The surface this nanobody covers on chemotaxis protein CheX, from Verrucomicrobiae, is mostly helical, with a few loop residues. It mixes nonpolar leucines and methionines with acidic side chains and accessible backbone groups. All structures and outcomes here are model predictions, so experiments might show something different.

Target sequence: MIDDLEELVKAAVGEVFSTMLAQQIEPEPPNSPVVNGDATIAGSVGFIGNLTGIVYLYLPQGFAVRLTEKLLGISPQSVESEELVNDSVGELTNMVVGHLKSRLSDRGRSCVMTIPSIVRGTNFCIEPVSSTIRRLLTFRSHEHQVVVEILMRPDTSS

Starting nanobody: QVQLQESGGGLVQPGGSLRLSCAASGRPYKFLISGWFRQAPGKGREFVASITSFGGSTDYTDSVKGRFTISRDNAKNTMYLQMNNLKPEDTATYYCARGLFSTLPDDGGRYDHWGQGTQVTVSS

The two are predicted to dock like this:
Amino acid sequence: MIDDLEELVKAAVGEVFSTMLAQQIEPEPPNSPVVNGDATIAGSVGFIGNLTGIVYLYLPQGFAVRLTEKLLGISPQSVESEELVNDSVGELTNMVVGHLKSRLSDRGRSCVMTIPSIVRGTNFCIEPVSSTIRRLLTFRSHEHQVVVEILMRPDTSS
Amino acid sequence: QVQLQESGGGLVQPGGSLRLSCAASGRPYKFLISGWFRQAPGKGREFVASITSFGGSTDYTDSVKGRFTISRDNAKNTMYLQMNNLKPEDTATYYCARGLFSTLPDDGGRYDHWGQGTQVTVSS
């Protein structure tokens, strides 16, 4: 597998948050607990090719509304629909995965991305089936926790 | 309330060059995808080129690859289409378009805002 995948994820999240959102964010220590009781929205984008898997970007729903405002450059409290938030979270997830894809391509690991999809809920888990590789990173932006989860097929030496 | 205005069209001889500009005014939405389309008389509107806000990724229709270059100013409200080695079949009305989200389908739903068009005529 990719030995520096966690560093690539940290770089991707940092780049998206800084350049598109002007939002402070830092990785949390490894194995930091995931807080999972509040309303959550998750974007997902798959990648298929030399590496095959899926990335989930989890955000507290209230934070996702604020990030939508920053992404689109619109006034506070101007977000009127869940559809706009869904599209924005999908875009943010796509940007994170696109950044990863570019760095993986630099390492000889080419892949294509799938269309984003959105999940909303409370108290849910997305877990791999047997023999699937899982990487989970948490980030902190002030009081908000952001989680990136990557589920991958084992390396098949395409 | 967002208005897109194209400029830079005109009459040019085959082999010549033009640079189209697209300026946005009105509400301060950030557009995450920008593009150029064209429509020749009696034909449908066709995709020419696009550029994303994050990463600056470009895409081109095959017939213009190597001749046209889409770009954007750091000021994010203006984009350009540099058209070199123009051919008679490039004659069309050119429209700039911008969309909020780059992940939407590339047909009519992706681009929320359209300019009025600028005429490009390539004739010998």

Numbering is sequential along each chain, not an antibody scheme. In the binder's CDR1 loop, Y29 rests on target I74, K30 hydrogen-bonds to the backbone of target K70 and L72, and L32 meets target L71, E91 and M95. In CDR2, F54 covers target E15, V16, M20 and M95. In CDR3, F101 lies against target L72, L84, D87, S88 and E91, while S102 and T103 hydrogen-bond to that glutamate. Swaps are always in the binder, and each variant is compared with the template, the best design so far.

Y29A/K30H is a far poorer predicted binder than the starting template. Alanine removes the ring that meets target I74, and histidine replaces a flexible lysine that reaches the backbone of target K70. The variant has no reliable placement, and either loss could be responsible.

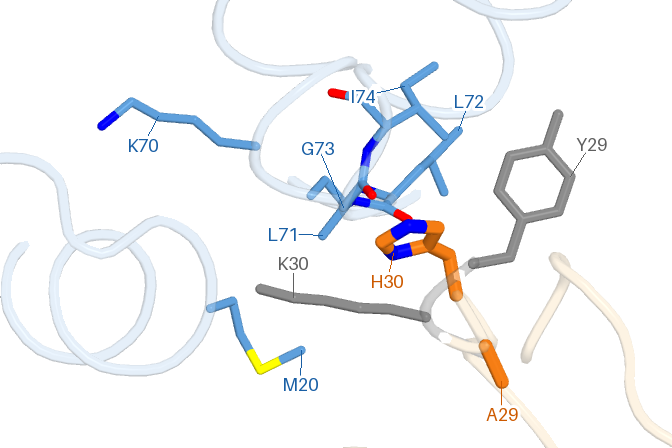
Y29A/K30H is overlaid on the template pose near target K70, L72 and I74, with old side chains gray, new ones orange and target residues blue. These views use one predicted model apiece and draw its polar contacts as dashes; the description keeps to bonds found in a majority of the models.

Y29M/F54I is computed to be highly unfavorable. Both positions stay hydrophobic, yet no convincing complex forms. Greasiness alone may not replace a flat ring, whether against target I74 or across target V16, M20 and M95.

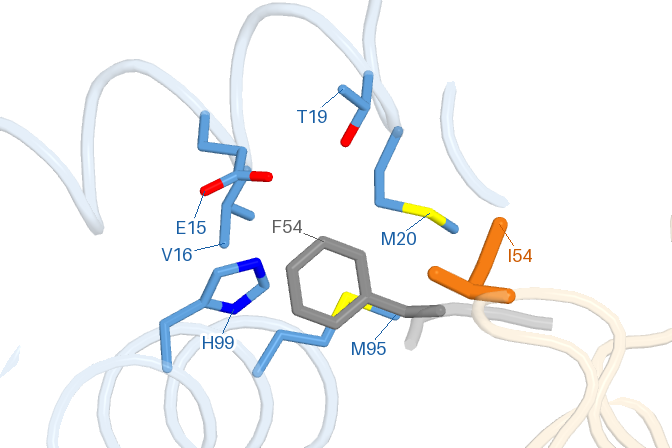
F54I is shown with target E15, V16, M20 and M95.

L32M/F101Y is strongly disfavored by the calculation, and its new contacts are uncertain. Methionine brings a more flexible chain to target L71 and M95, while tyrosine adds a hydroxyl that may not fit among the phenylalanine's neighbors.

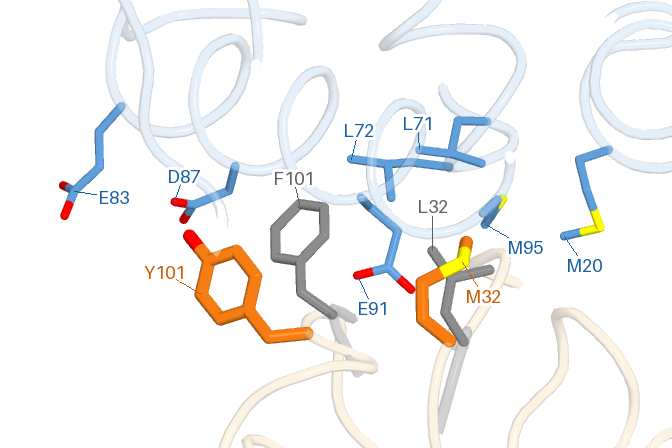
L32M/F101Y is overlaid on the template pose near target L71, D87, E91 and M95.

K30N/F54Y is superior by the score and becomes the template. N30 keeps the hydrogen bonds to target K70 and L72 and adds one to the backbone of L71, while losing contact with G73. A short amide is well suited to pairing with backbone. Y54 retains target V16, M20 and M95 but leaves E15. The added bond may help, though neither swap is tested alone.

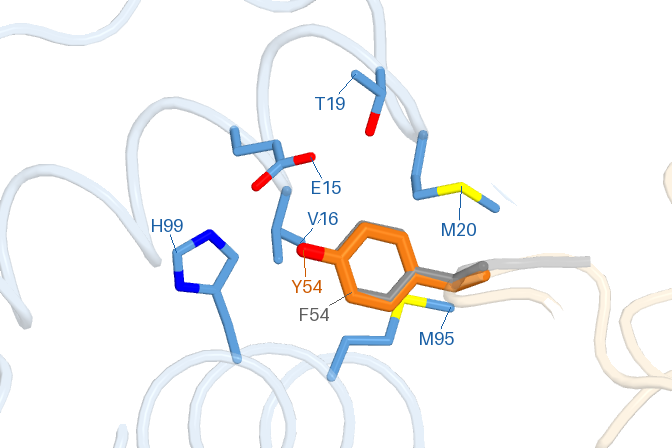
F54Y is shown with target E15, V16, M20 and M95.

Y54R/S102K is predicted to destabilize the complex greatly, leaving no dependable pose. Arginine brings charge to the nonpolar patch under Y54, and lysine removes the hydroxyl bonded to target E91. An opposite charge near that glutamate apparently cannot compensate.

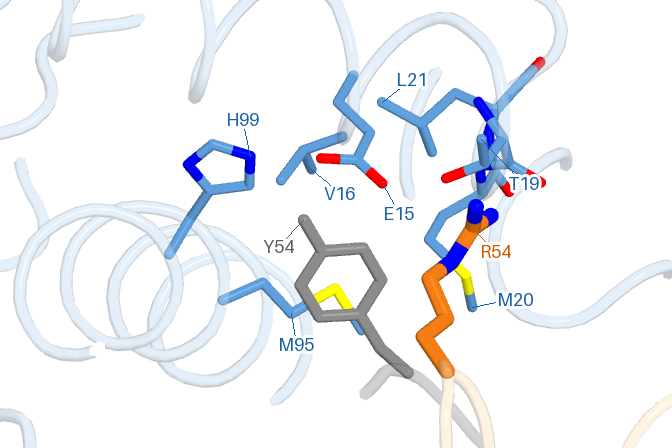
Y54R is overlaid on the template pose near target V16, M20 and M95.

Y29R/L100E is far inferior by the score. In the template, Y29 touches target I74 and L100 touches target L72. Charged replacements are costly to bury against such hydrocarbon, which may explain why the variant cannot be placed reliably.

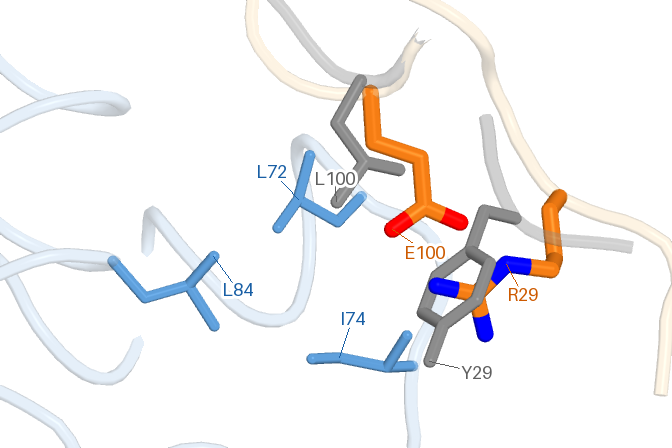
Y29R/L100E is overlaid on the template pose near target L72, I74 and L84.

The calculation strongly disfavors N30K/Y54V, and its binding geometry is unresolved. Lysine gives up the amide bonded to target L71, but the starting design accommodates it. Suspicion therefore leans toward valine, probably too short to span target V16, M20 and M95.

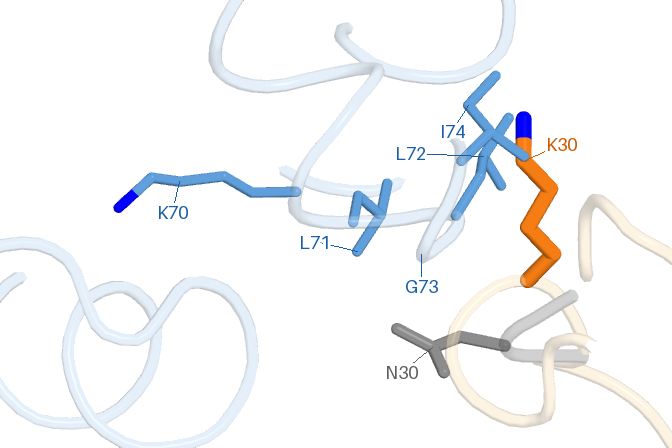
N30K is overlaid on the template pose near target K70, L71 and L72.

N30D/Y54R gives a much poorer predicted binder, with no settled position on CheX. Unlike asparagine, a charged aspartate side chain cannot donate hydrogen bonds to the backbone of target K70 and L71. Arginine again replaces the ring covering the target methionines, so both swaps are suspect.

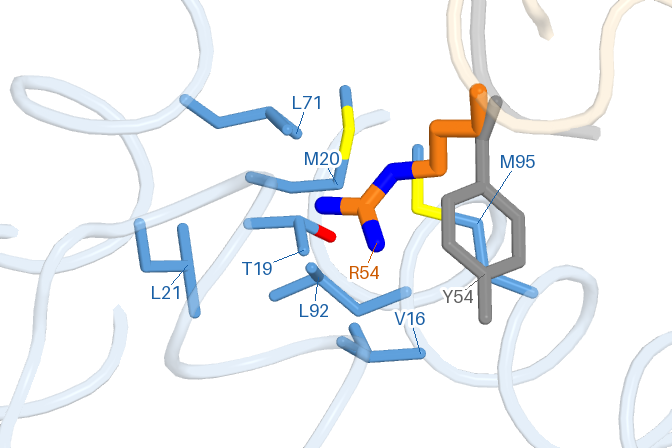
Y54R is overlaid on the template pose near target V16, M20, L71 and M95.

L100Y/F101L is computed to be very unfavorable. It enlarges one side chain touching target L72 and shrinks its neighbor, which also reaches target L84, D87 and S88. No trustworthy pose emerges, suggesting that the ring cannot simply move one position along the loop.

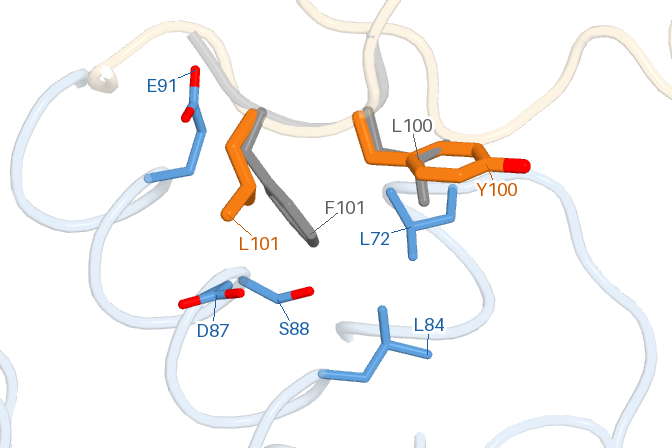
L100Y/F101L is overlaid on the template pose near target L72, L84, D87 and S88.

With Y29S/Y54F, the design is far inferior by the score and its placement is doubtful. Phenylalanine already covers the target's methionine patch in the starting design, so the likelier cause is little serine failing to reach target I74.

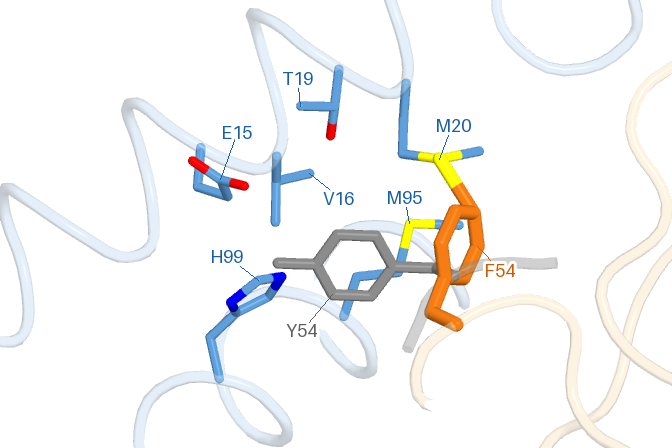
Y54F is shown with target V16, M20 and M95.

L32I/D112T is favored by the calculation, and both swaps enter the template. I32 keeps target E91 and M95 but no longer touches L71. Position 112 has no persistent target contact before or after, although the swap removes a negative charge from a binder facing acidic residues. The contacts do not explain this gain.

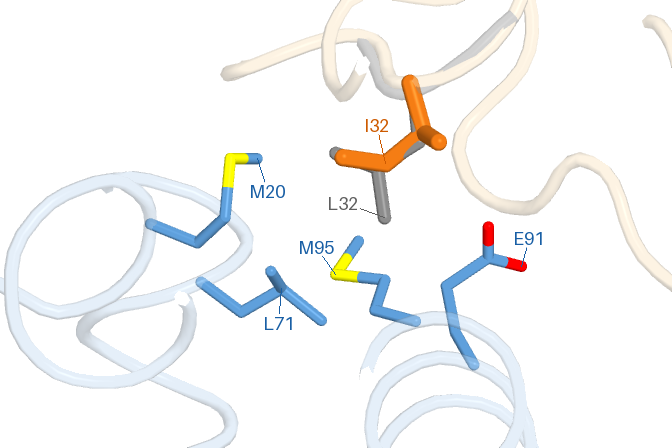
L32I is shown with target M20, L71, E91 and M95.

I32V/S53T is predicted to destabilize the complex severely, and no clear pose remains. Valine trims a carbon from the contact with target E91 and M95, while threonine adds one where serine only grazes target M20. Such small changes suggest an exacting fit at one or both positions.

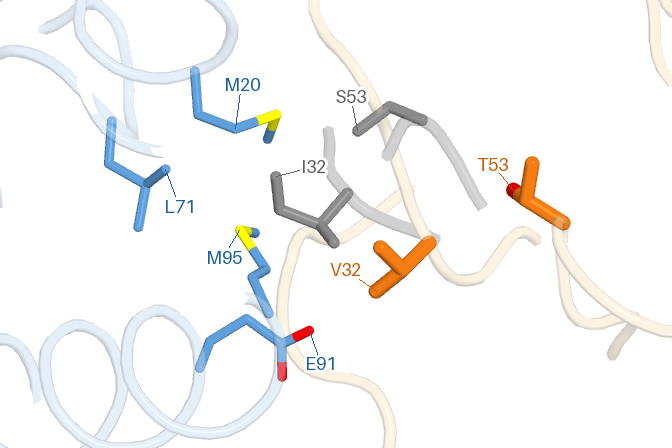
I32V/S53T is shown with target M20, E91 and M95.

T103N/L104P is a far poorer predicted binder, with uncertain contacts. T103 bonds to target E91 through both backbone and side chain, whereas L104 just brushes target D87. Asparagine may fit badly, or proline may bend the loop away from the glutamate.

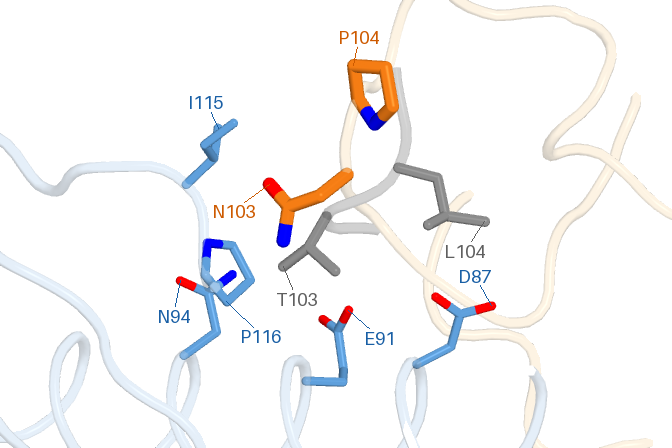
T103N/L104P is shown with target D87, E91, N94 and P116.

S53D/F101Q is heavily disfavored by the calculation and lacks a credible pose. Aspartate puts a charge beside target M20, and glutamine replaces the ring against target L72 and L84 with a polar amide. Both plausibly mismatch their nonpolar neighbors.

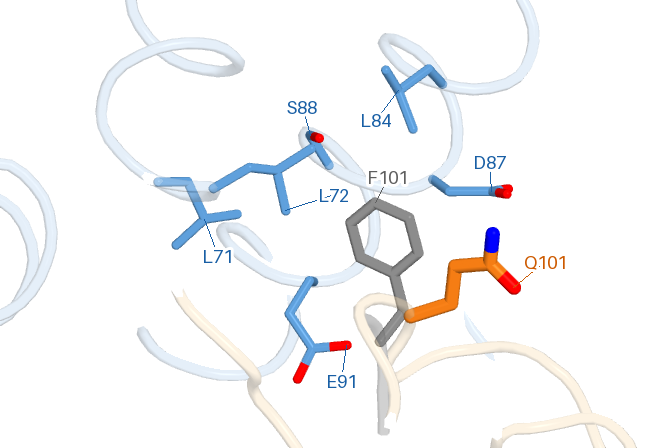
F101Q is overlaid on the template pose near target L72, L84, D87 and E91.

By the score, Y54M/F101M is greatly inferior. Flexible chains replace the rings lying on target M20 and M95 and on target L72 and L84. The binder's position becomes uncertain, consistent with at least one site needing a broad, rigid face.

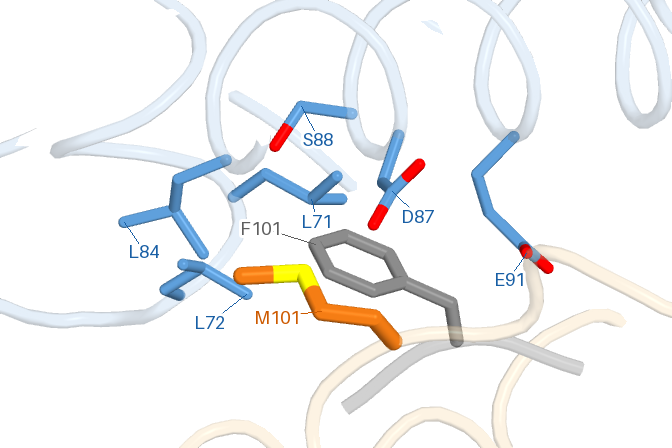
F101M is overlaid on the template pose near target L72, L84 and S88.

L100F/F101H is computed to be strongly unfavorable, and its contacts cannot be assigned. Phenylalanine may crowd target L72. Histidine keeps a ring at 101, but a smaller, more polar one that may suit target L72 and L84 less well.

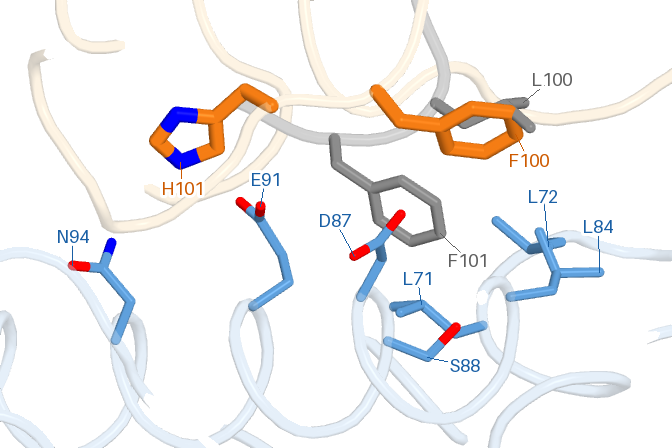
L100F/F101H is overlaid on the template pose near target L72, L84, D87 and E91.

T103I/L104I is a better predicted binder and becomes the template. I103 gives up threonine's side-chain hydrogen bond to target E91 but keeps the backbone one. It still touches target E91, N94 and P116, and adds D87 and G90. I104, like the leucine before it, only skims target D87. Wider packing at 103 plausibly outweighs the lost bond, though a contribution from 104 cannot be excluded.

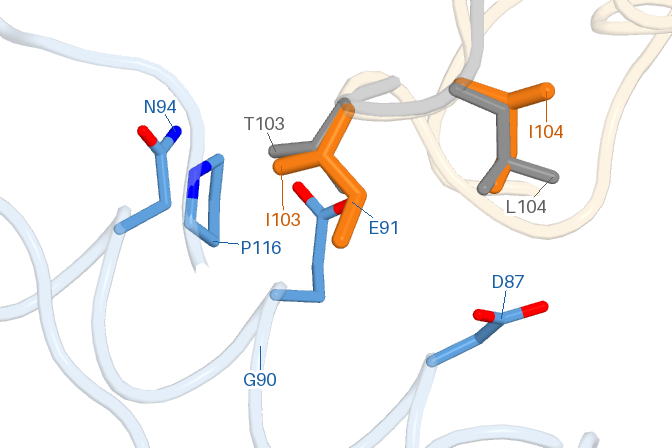
T103I/L104I is shown with target D87, G90, E91, N94 and P116.

Y29I/Y54R is predicted to destabilize the complex sharply, with no reliable arrangement of the chains. Isoleucine removes the ring on target I74, and arginine brings charge to target V16, M20 and M95. Either could account for the loss.

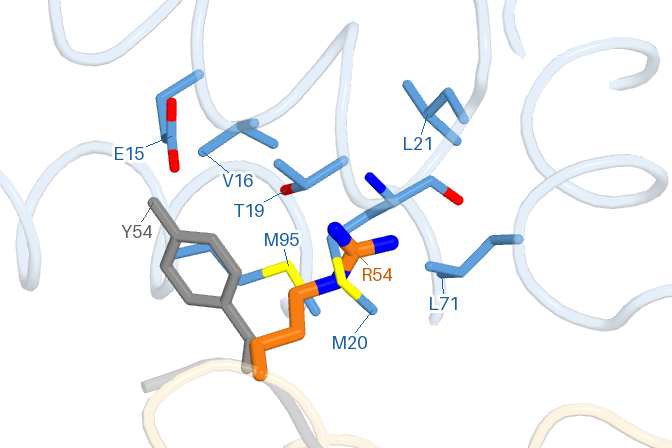
Y54R is overlaid on the template pose near target V16, T19, M20 and M95.

The best design carries K30N/L32I/F54Y/T103I/L104I/D112T. It is far superior to the start by the score, and its interface is predicted with confidence.

Final sequence: QVQLQESGGGLVQPGGSLRLSCAASGRPYNFIISGWFRQAPGKGREFVASITSYGGSTDYTDSVKGRFTISRDNAKNTMYLQMNNLKPEDTATYYCARGLFSIIPDDGGRYTHWGQGTQVTVSS

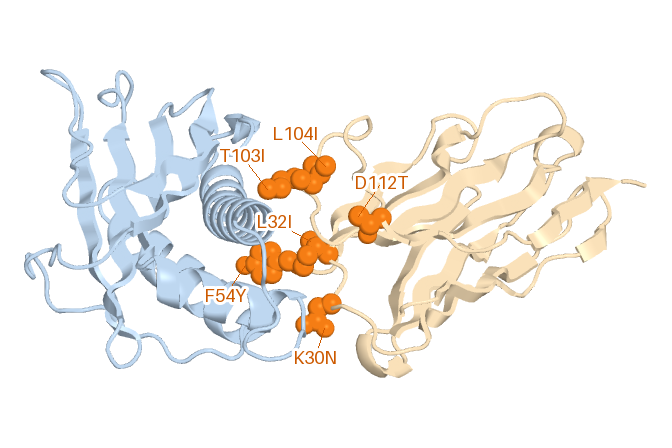
The whole final complex shows the target in pale blue and the binder in pale orange, with side chains that differ from the start as orange spheres.

Because the swaps come in pairs, preferences at single positions remain inferences. The predictions favor three aromatic contacts from the binder: Y29 on target I74, Y54 on target V16, M20 and M95, and F101 across target L72, L84, D87, S88 and E91. Phenylalanine is also accommodated at 54. Aliphatic side chains support these rings, with I32 on target E91 and M95, L100 on target L72, and I103 reaching target D87, G90, N94 and P116. For hydrogen bonding, the predictions favor a short, neutral donor at 30 facing the backbone of target K70 and L71, while the binder's S102 and the backbone of 103 engage target E91.

They argue against replacing the rings with small, aliphatic or charged side chains, making 101 more polar, or putting charge or an aromatic ring at 100. Aspartate at 30, lysine at 102, proline at 104, a shorter side chain at 32 and a larger one at 53 also appear only in strongly disfavored variants.